# Side-chain replacements in a minibinder against a helicase-associated domain

The target is a helicase-associated domain-containing protein from the Terrabacteria group, or possibly one domain of it.

Target sequence: MLHLTPMEPGEDPPAPRTQADEWAANLRAAREYHNRHGHLQVPRKHTETVGGIDHKLGMFLDNARRRATKLTPERRAELDALGIRW

Starting binder sequence: SIKSIKRRLYILQIAWVQINQIQFDLPDDKESEPYKIADAGLDILDDLILETDKELKAAIKAAQ

The predicted pose of the binder on its target:
């Protein structure tokens, strides 16, 4: 049984169910991958585990490349800072 | 109203997450029709989210 109630962002604790929440979580995963590898050449099927939570980081980055023209400048810059190849 | 625009923006983001999950659960074949259809849905939702966010910002400014 799933009860979905519209709620304001910032309610305690976090519920990563919005696009914005998902972006932030995947960006964190991308940053941790970059810290370990020095690059962001992530295989499409790669899953990155952060704090016990699995993120399909490879697909996230592929989707960002595919929809690159729809990224805000801020989001584009965040990925650029991690060395993404477009 | 600001309240109704905020609710719509939240709903659009939830829908985005749901379609993204559906795409993740499909076989990893970017050329398949189901995968491409999910991708098109995400494109539409990205556009709607951006447009609704602009509408929200305009409504907030108008209420100042």
């Amino acid at each position: 049984m799933l009860h979905l109630t519209p709620m304001e962002p910032g309610e305690d604790p976090p519920a990563p169910r919005t696009q914005a929440d998902e972006w932030a979580a995947n960006l964190r995963a991308a940053r941790e991958y970059h810290n370990r590898h020095g690059h962001l050449q992530v295989p499409r099927k790669h899953t990155e585990t952060v704090g016990g939570i699995d993120h399909k980081l490879g697909m996230f980055l592929d989707n960002a490349r595919r929809r690159a023209t729809k990224l805000t400048p801020e989001r584009r810059a965040e990925l650029d800072a991690l060395g993404i190849r477009w | 109203s600001i309240k109704s625009i905020k609710r719509r923006l939240y709903i659009l983001q939830i829908a985005w997450v749901q379609i993204n999950q559906i795409q993740f659960d499909l076989p990893d074949d970017k050329e398949s029709e189901p995968y491409k259809i999910a991708d098109a849905g995400l494109d539409i939702l990205d556009d709607l989210i951006l447009e609704t966010d602009k509408e929200l910002k305009a409504a907030i400014k108008a209420a100042q």

All structures and outcomes described here are computed predictions, and none has been measured in an experiment.

## 1. Asp28Glu and Tyr35Ile

Asp28Glu in the binder's loop and Tyr35Ile in its second helix leave the ranking about the same. One lengthens an acidic side chain, and the other trades an aromatic ring for a branched aliphatic group. Neither this design nor the start can be placed reliably on the target, so there are no contacts to compare. The start remains the incumbent, the best design so far.

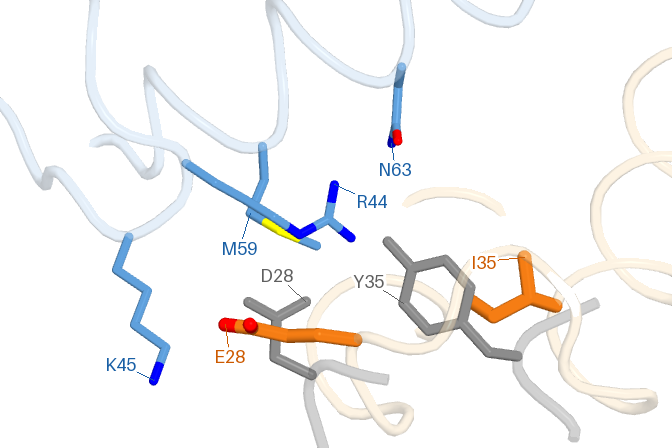
Asp28Glu and Tyr35Ile, with old side chains in gray, new ones in orange, and target Arg44, Lys45, Met59 and Asn63 in blue. These views use one predicted model apiece and draw its polar contacts as dashes; the description keeps to bonds found in a majority of the models.

## 2. Trp16Lys

With Trp16Lys in the first helix, predicted affinity is essentially unchanged. A large aromatic side chain becomes a flexible, positive one, but the binder's placement is uncertain both before and after. The replacement is not kept.

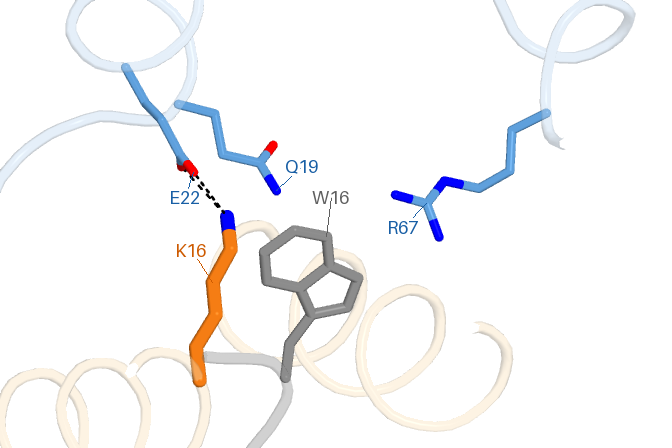
Trp16Lys, shown with target Gln19, Glu22 and Arg67.

## 3. Trp16Gln and Asp47Gln

The design carrying Trp16Gln and Asp47Gln ranks worse than the incumbent. It loses an aromatic ring from the first helix and a negative charge from the second. With no dependable model of either complex, contacts cannot explain the decline, and both replacements are dropped.

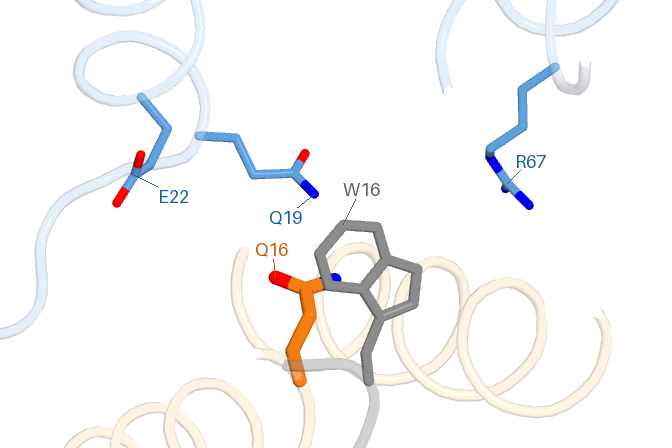
Trp16Gln, shown with target Gln19, Glu22 and Arg67.

## 4. Lys30Asp

Lys30Asp is predicted to be harmless, though it brings no gain. It reverses a charge in the loop, where the new aspartate makes no lasting contact with the target, which may be why it matters so little. The starting design stays the incumbent.

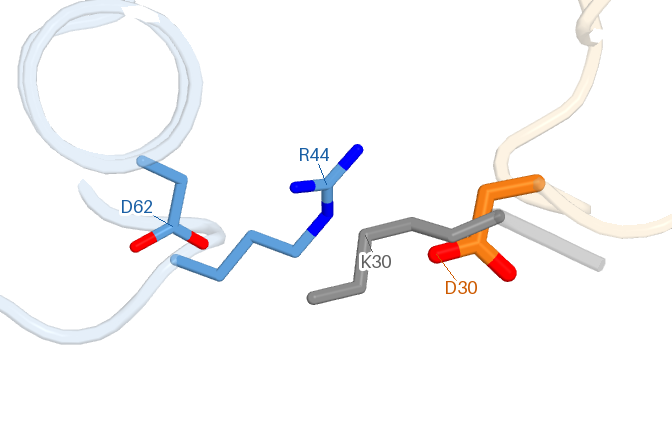
Lys30Asp, shown with target Arg44 and Asp62.

## 5. Phe24Glu

Phe24Glu, near the end of the first helix, is predicted to improve binding. The incumbent has no well-defined position on the target, whereas here Glu24 rests against target Lys56 and shares a backbone hydrogen bond with it. An acidic side chain plausibly suits this positively charged neighbour better than a phenyl ring does. This design becomes the incumbent.

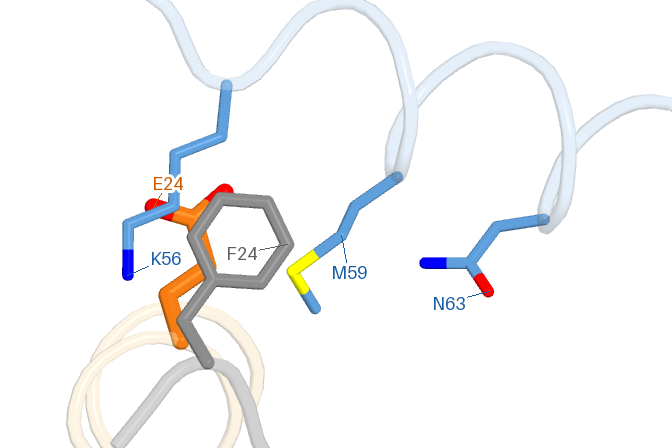
Phe24Glu, shown with target Lys56, Met59 and Asn63.

## 6. Gln13Tyr and Gln23Asn

With Gln13Tyr and Gln23Asn, both in the first helix, predicted affinity falls sharply. In the incumbent, Gln13 lies against target Thr18 and Gln19 and hydrogen-bonds to the backbone of target Ala20, while binder Gln23 only grazes target Asn63. The new design has no reliable placement. Losing the amide at position 13 is the likelier cause, but the two replacements are not tested separately. Neither is kept.

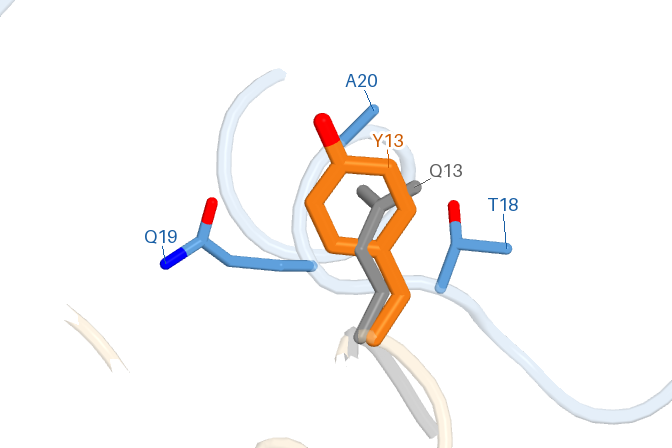
Gln13Tyr laid onto the incumbent's pose, with target Thr18, Gln19 and Ala20.

## 7. Gln13Arg and Asp39Met

Combining Gln13Arg with Asp39Met gives a design that ranks far worse. It gives up the glutamine that bonds to the target backbone, along with a second-helix aspartate that forms salt bridges with target Arg66 and Arg67. The model no longer settles on a bound arrangement. Either loss could be responsible, and the incumbent stands.

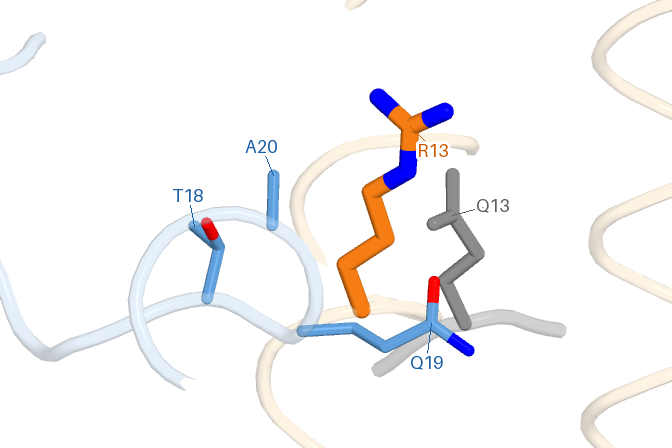
Gln13Arg, shown with target Thr18, Gln19 and Ala20.

## 8. Gln21Asp

Gln21Asp in the first helix is predicted to be helpful. The glutamine has no consistent partner on the target, but the aspartate forms a salt bridge with target Arg17. It also sits near the negative charge of target Glu22, a repulsion that the new ion pair appears to outweigh. Asp21 joins Glu24 in the incumbent.

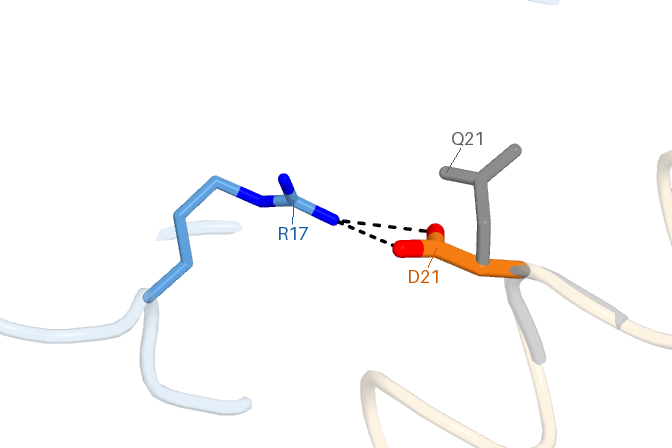
Gln21Asp, shown with target Arg17.

## 9. Gln23His and Asp46Leu

With Gln23His and Asp46Leu, predicted affinity rises substantially. Position 23 stays peripheral, the histidine just brushing target Met59 and Asn63. In the second helix, position 46 exchanges a hydrogen bond to target Gln19 and a salt bridge with target Arg67 for packing against target Lys70, whose long aliphatic stem can accommodate a leucine.

Elsewhere, binder Asp25 gains a salt bridge with target Lys56, and binder Asp39 a backbone hydrogen bond with target Arg67. Binder Lys30 and Asp47 stop packing against target Arg44 and Lys70, respectively. The gain may reflect a better overall fit and cannot be credited to either replacement alone. Both are carried forward.

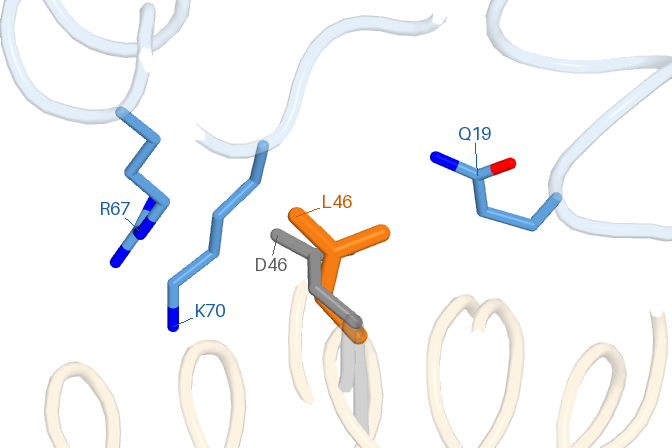
Asp46Leu, shown with target Gln19, Arg67 and Lys70.

## 10. Glu24Trp and Lys30Pro

Together, Glu24Trp and Lys30Pro are predicted to impair binding. The tryptophan spreads across target Lys45, Thr47, Lys56 and Met59, and the backbone hydrogen bond moves from Lys56 to Lys45. The proline removes a positive charge near target Arg44 but finds no stable contact. Target Lys56 also switches its salt bridge from binder Asp25 to Asp21. Broader packing may not repay the lost acid at position 24, although the proline could contribute too. Both are discarded.

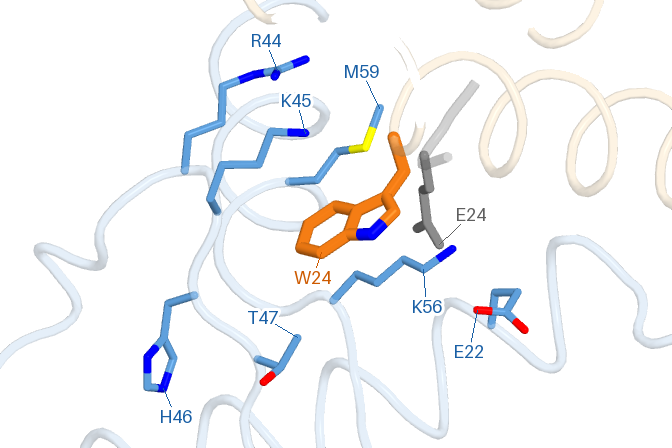
Glu24Trp, shown with target residues including Lys45, Thr47, Lys56 and Met59.

## 11. Trp16Phe

Trp16Phe ranks far worse than the incumbent. The tryptophan lies against target Gln19 and Glu22, whereas the phenylalanine merely skims target Asn63 in a differently docked binder. An aromatic ring alone seems insufficient, and the larger indole may be needed to hold this arrangement. Trp16 stays.

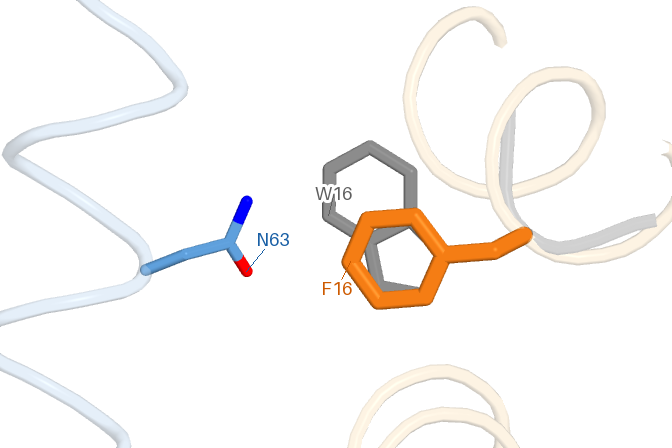
Trp16Phe, with the old binder laid onto the new pose and target Asn63 drawn.

## 12. Glu24Phe

Glu24Phe restores the starting residue, and predicted affinity falls. The ring contacts target Lys45, Lys56 and Met59, with the backbone hydrogen bond again moving to Lys45. Binder Val17 and Asn20 gain contacts, but binder Gln13 loses a hydrogen bond to the backbone of target Gln19, and binder Ile14 and Trp16 lose their packing against target Thr18 and Glu22, respectively. This single replacement supports keeping Glu24 despite its closeness to target Glu22, perhaps because a ring here disturbs the fit further along the helix.

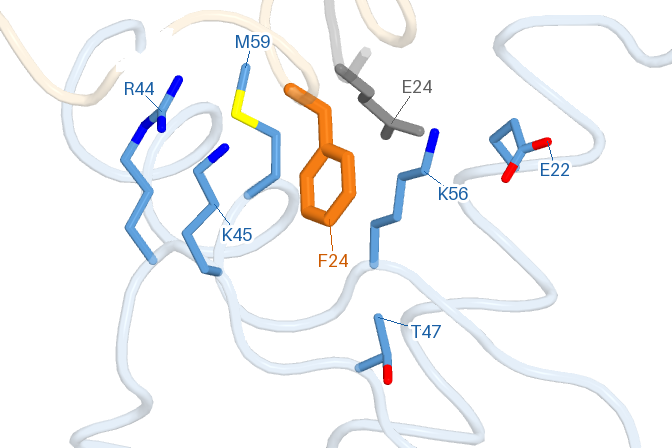
Glu24Phe, shown with target residues including Glu22, Lys45, Lys56 and Met59.

## 13. Asp25Lys

Asp25Lys, at the end of the first helix, is predicted to be very harmful. The salt bridge with target Lys56 disappears, and the new lysine finds no regular partner. The binder shifts, picking up contacts with target Pro16, Met59 and Asn63 while its Tyr10 and Gln13 leave target Thr18. Turning an attraction into a possible repulsion probably unseats the helix, and the incumbent is retained.

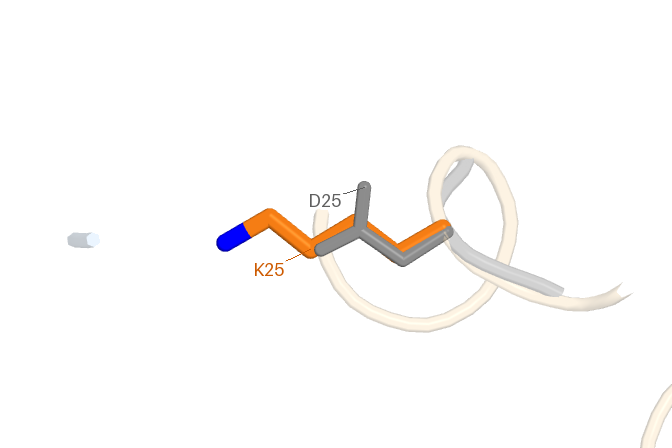
Asp25Lys, with the old binder laid onto the new pose and no target residue near enough to draw.

## 14. Val17Asn and Asp28Glu

The design with Val17Asn and Asp28Glu ranks much worse. In the incumbent, Val17 in the first helix sits against target Arg17 and Thr18, and the loop's Asp28 pairs with target Arg44. In the shifted complex, the asparagine only glances off target Leu2, and the glutamate makes marginal contact with target Arg44 and Arg66. Residues near the binder's N-terminus pick up target Asp12 and Pro16, while its Tyr10 and Gln13 lose target Thr18. Lost nonpolar packing, the lost salt bridge or both may be responsible. Neither replacement is kept.

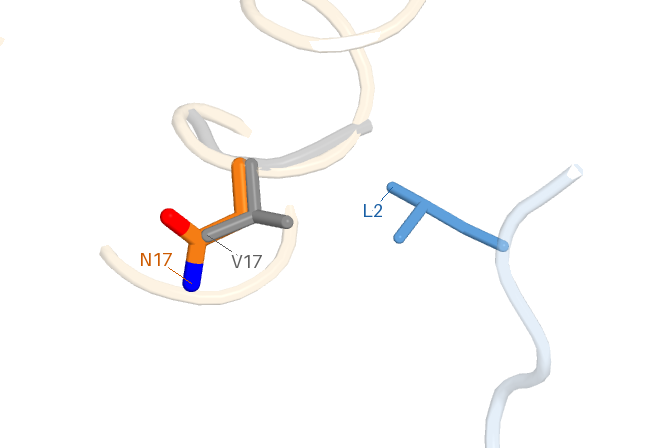
Val17Asn, with the old binder laid onto the new pose and target Leu2 drawn.

## 15. Trp16Glu and Leu46Gln

Trp16Glu with Leu46Gln is predicted to impair binding severely. The binder docks differently, and Glu16 offers nothing in place of the tryptophan's packing against target Gln19 and Glu22. Binder position 46 leaves target Lys70 to hydrogen-bond with target Arg66 and Arg67. Design 11 suggests that losing the indole could be enough, though the glutamine's share is unknown. The incumbent holds.

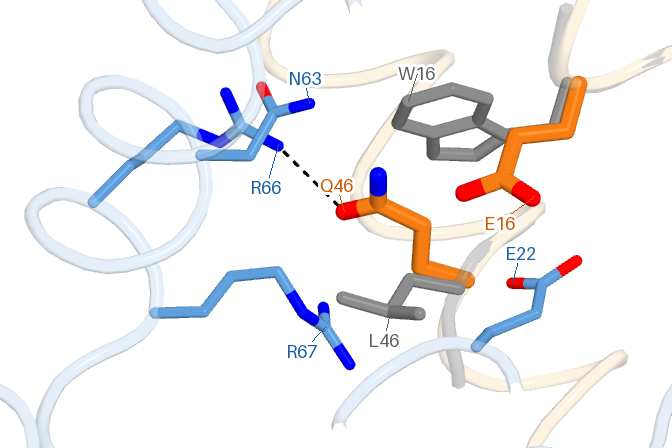
Leu46Gln and Trp16Glu, with the old binder laid onto the new pose and target Glu22, Asn63, Arg66 and Arg67 drawn.

## 16. Trp16Tyr and Ile49Tyr

After Trp16Tyr and Ile49Tyr, predicted affinity falls steeply. In the incumbent, Trp16 and Ile49 both press against target Gln19, one from each helix. With two tyrosines, the binder cannot be positioned with confidence. A smaller ring at 16 and a bulkier side chain at 49 may spoil the fit around that glutamine. Both are rejected.

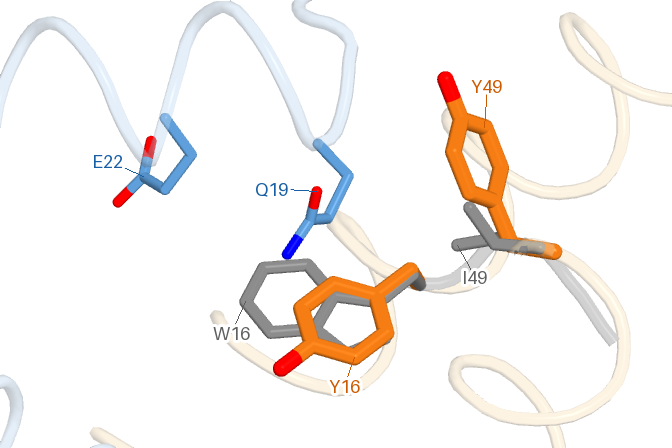
Trp16Tyr and Ile49Tyr laid onto the incumbent's pose, with target Gln19 and Glu22.

## 17. Glu24Tyr and Leu46Asp

Pairing Glu24Tyr with Leu46Asp ranks far worse than the incumbent. In a different binding arrangement, the tyrosine hydrogen-bonds with target Lys45 and lies against target Lys45, Lys56 and Met59. The restored aspartate forms salt bridges with target Arg66 and Arg67 instead of contacting Lys70. These contacts look reasonable and do not explain the loss, but the design undoes replacements from two earlier improvements. It is not carried forward.

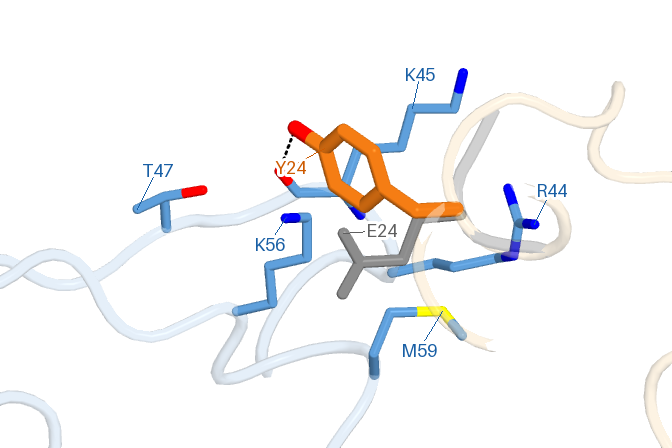
Glu24Tyr, with the old binder laid onto the new pose and target residues including Lys45, Lys56 and Met59 drawn.

## The final design

The best overall is design 9, which carries Gln21Asp, Gln23His, Phe24Glu and Asp46Leu. It ranks far better than the start, and its interface is predicted with confidence.

Final binder sequence: SIKSIKRRLYILQIAWVQINDIHEDLPDDKESEPYKIADAGLDILLDLILETDKELKAAIKAAQ

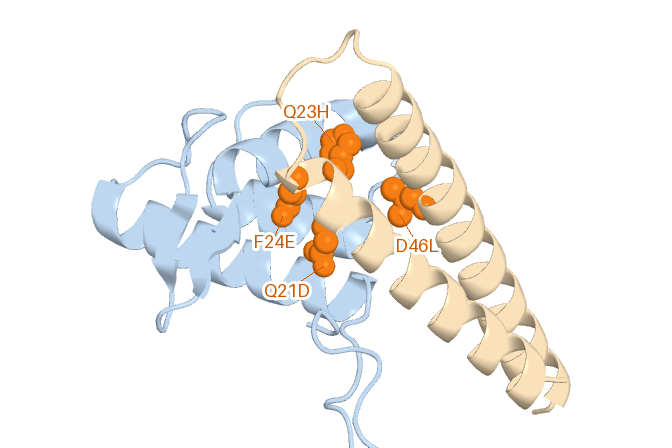
The whole final complex, with the target in pale blue, the binder in pale orange and side chains that differ from the start as orange spheres.

## What this target wants from a binder

The predictions favor a close fit around target residues Pro16 to Glu22. Binder Tyr10, Ile14, Trp16, Val17 and Ile49 supply aromatic and aliphatic packing, and Gln13 adds hydrogen bonds to the target backbone. Among these, the case for Trp16 is strongest: although lysine is tolerated in the poorly placed start, even phenylalanine is very costly in the established interface.

They also favor acidic side chains facing the target's basic ones. Binder Asp21 meets target Arg17, and binder Glu24 and Asp25 meet target Lys56, each supported by a single replacement. With less direct support, binder Asp28 pairs with target Arg44, and binder Asp39, Asp43 and Asp47 line target Arg66, Arg67 and Lys70. Position 46 is the exception, where leucine against target Lys70 is preferred to aspartate, although that gain comes together with His23.

The predictions argue against a positive charge at binder position 25, an aromatic ring at 24 and a smaller side chain at 16. Paired replacements also suggest caution in altering binder Gln13, Val17, Asp28, Asp39 or Ile49. Extra contacts at one residue are a poor guide when the rest of the interface loosens or moves.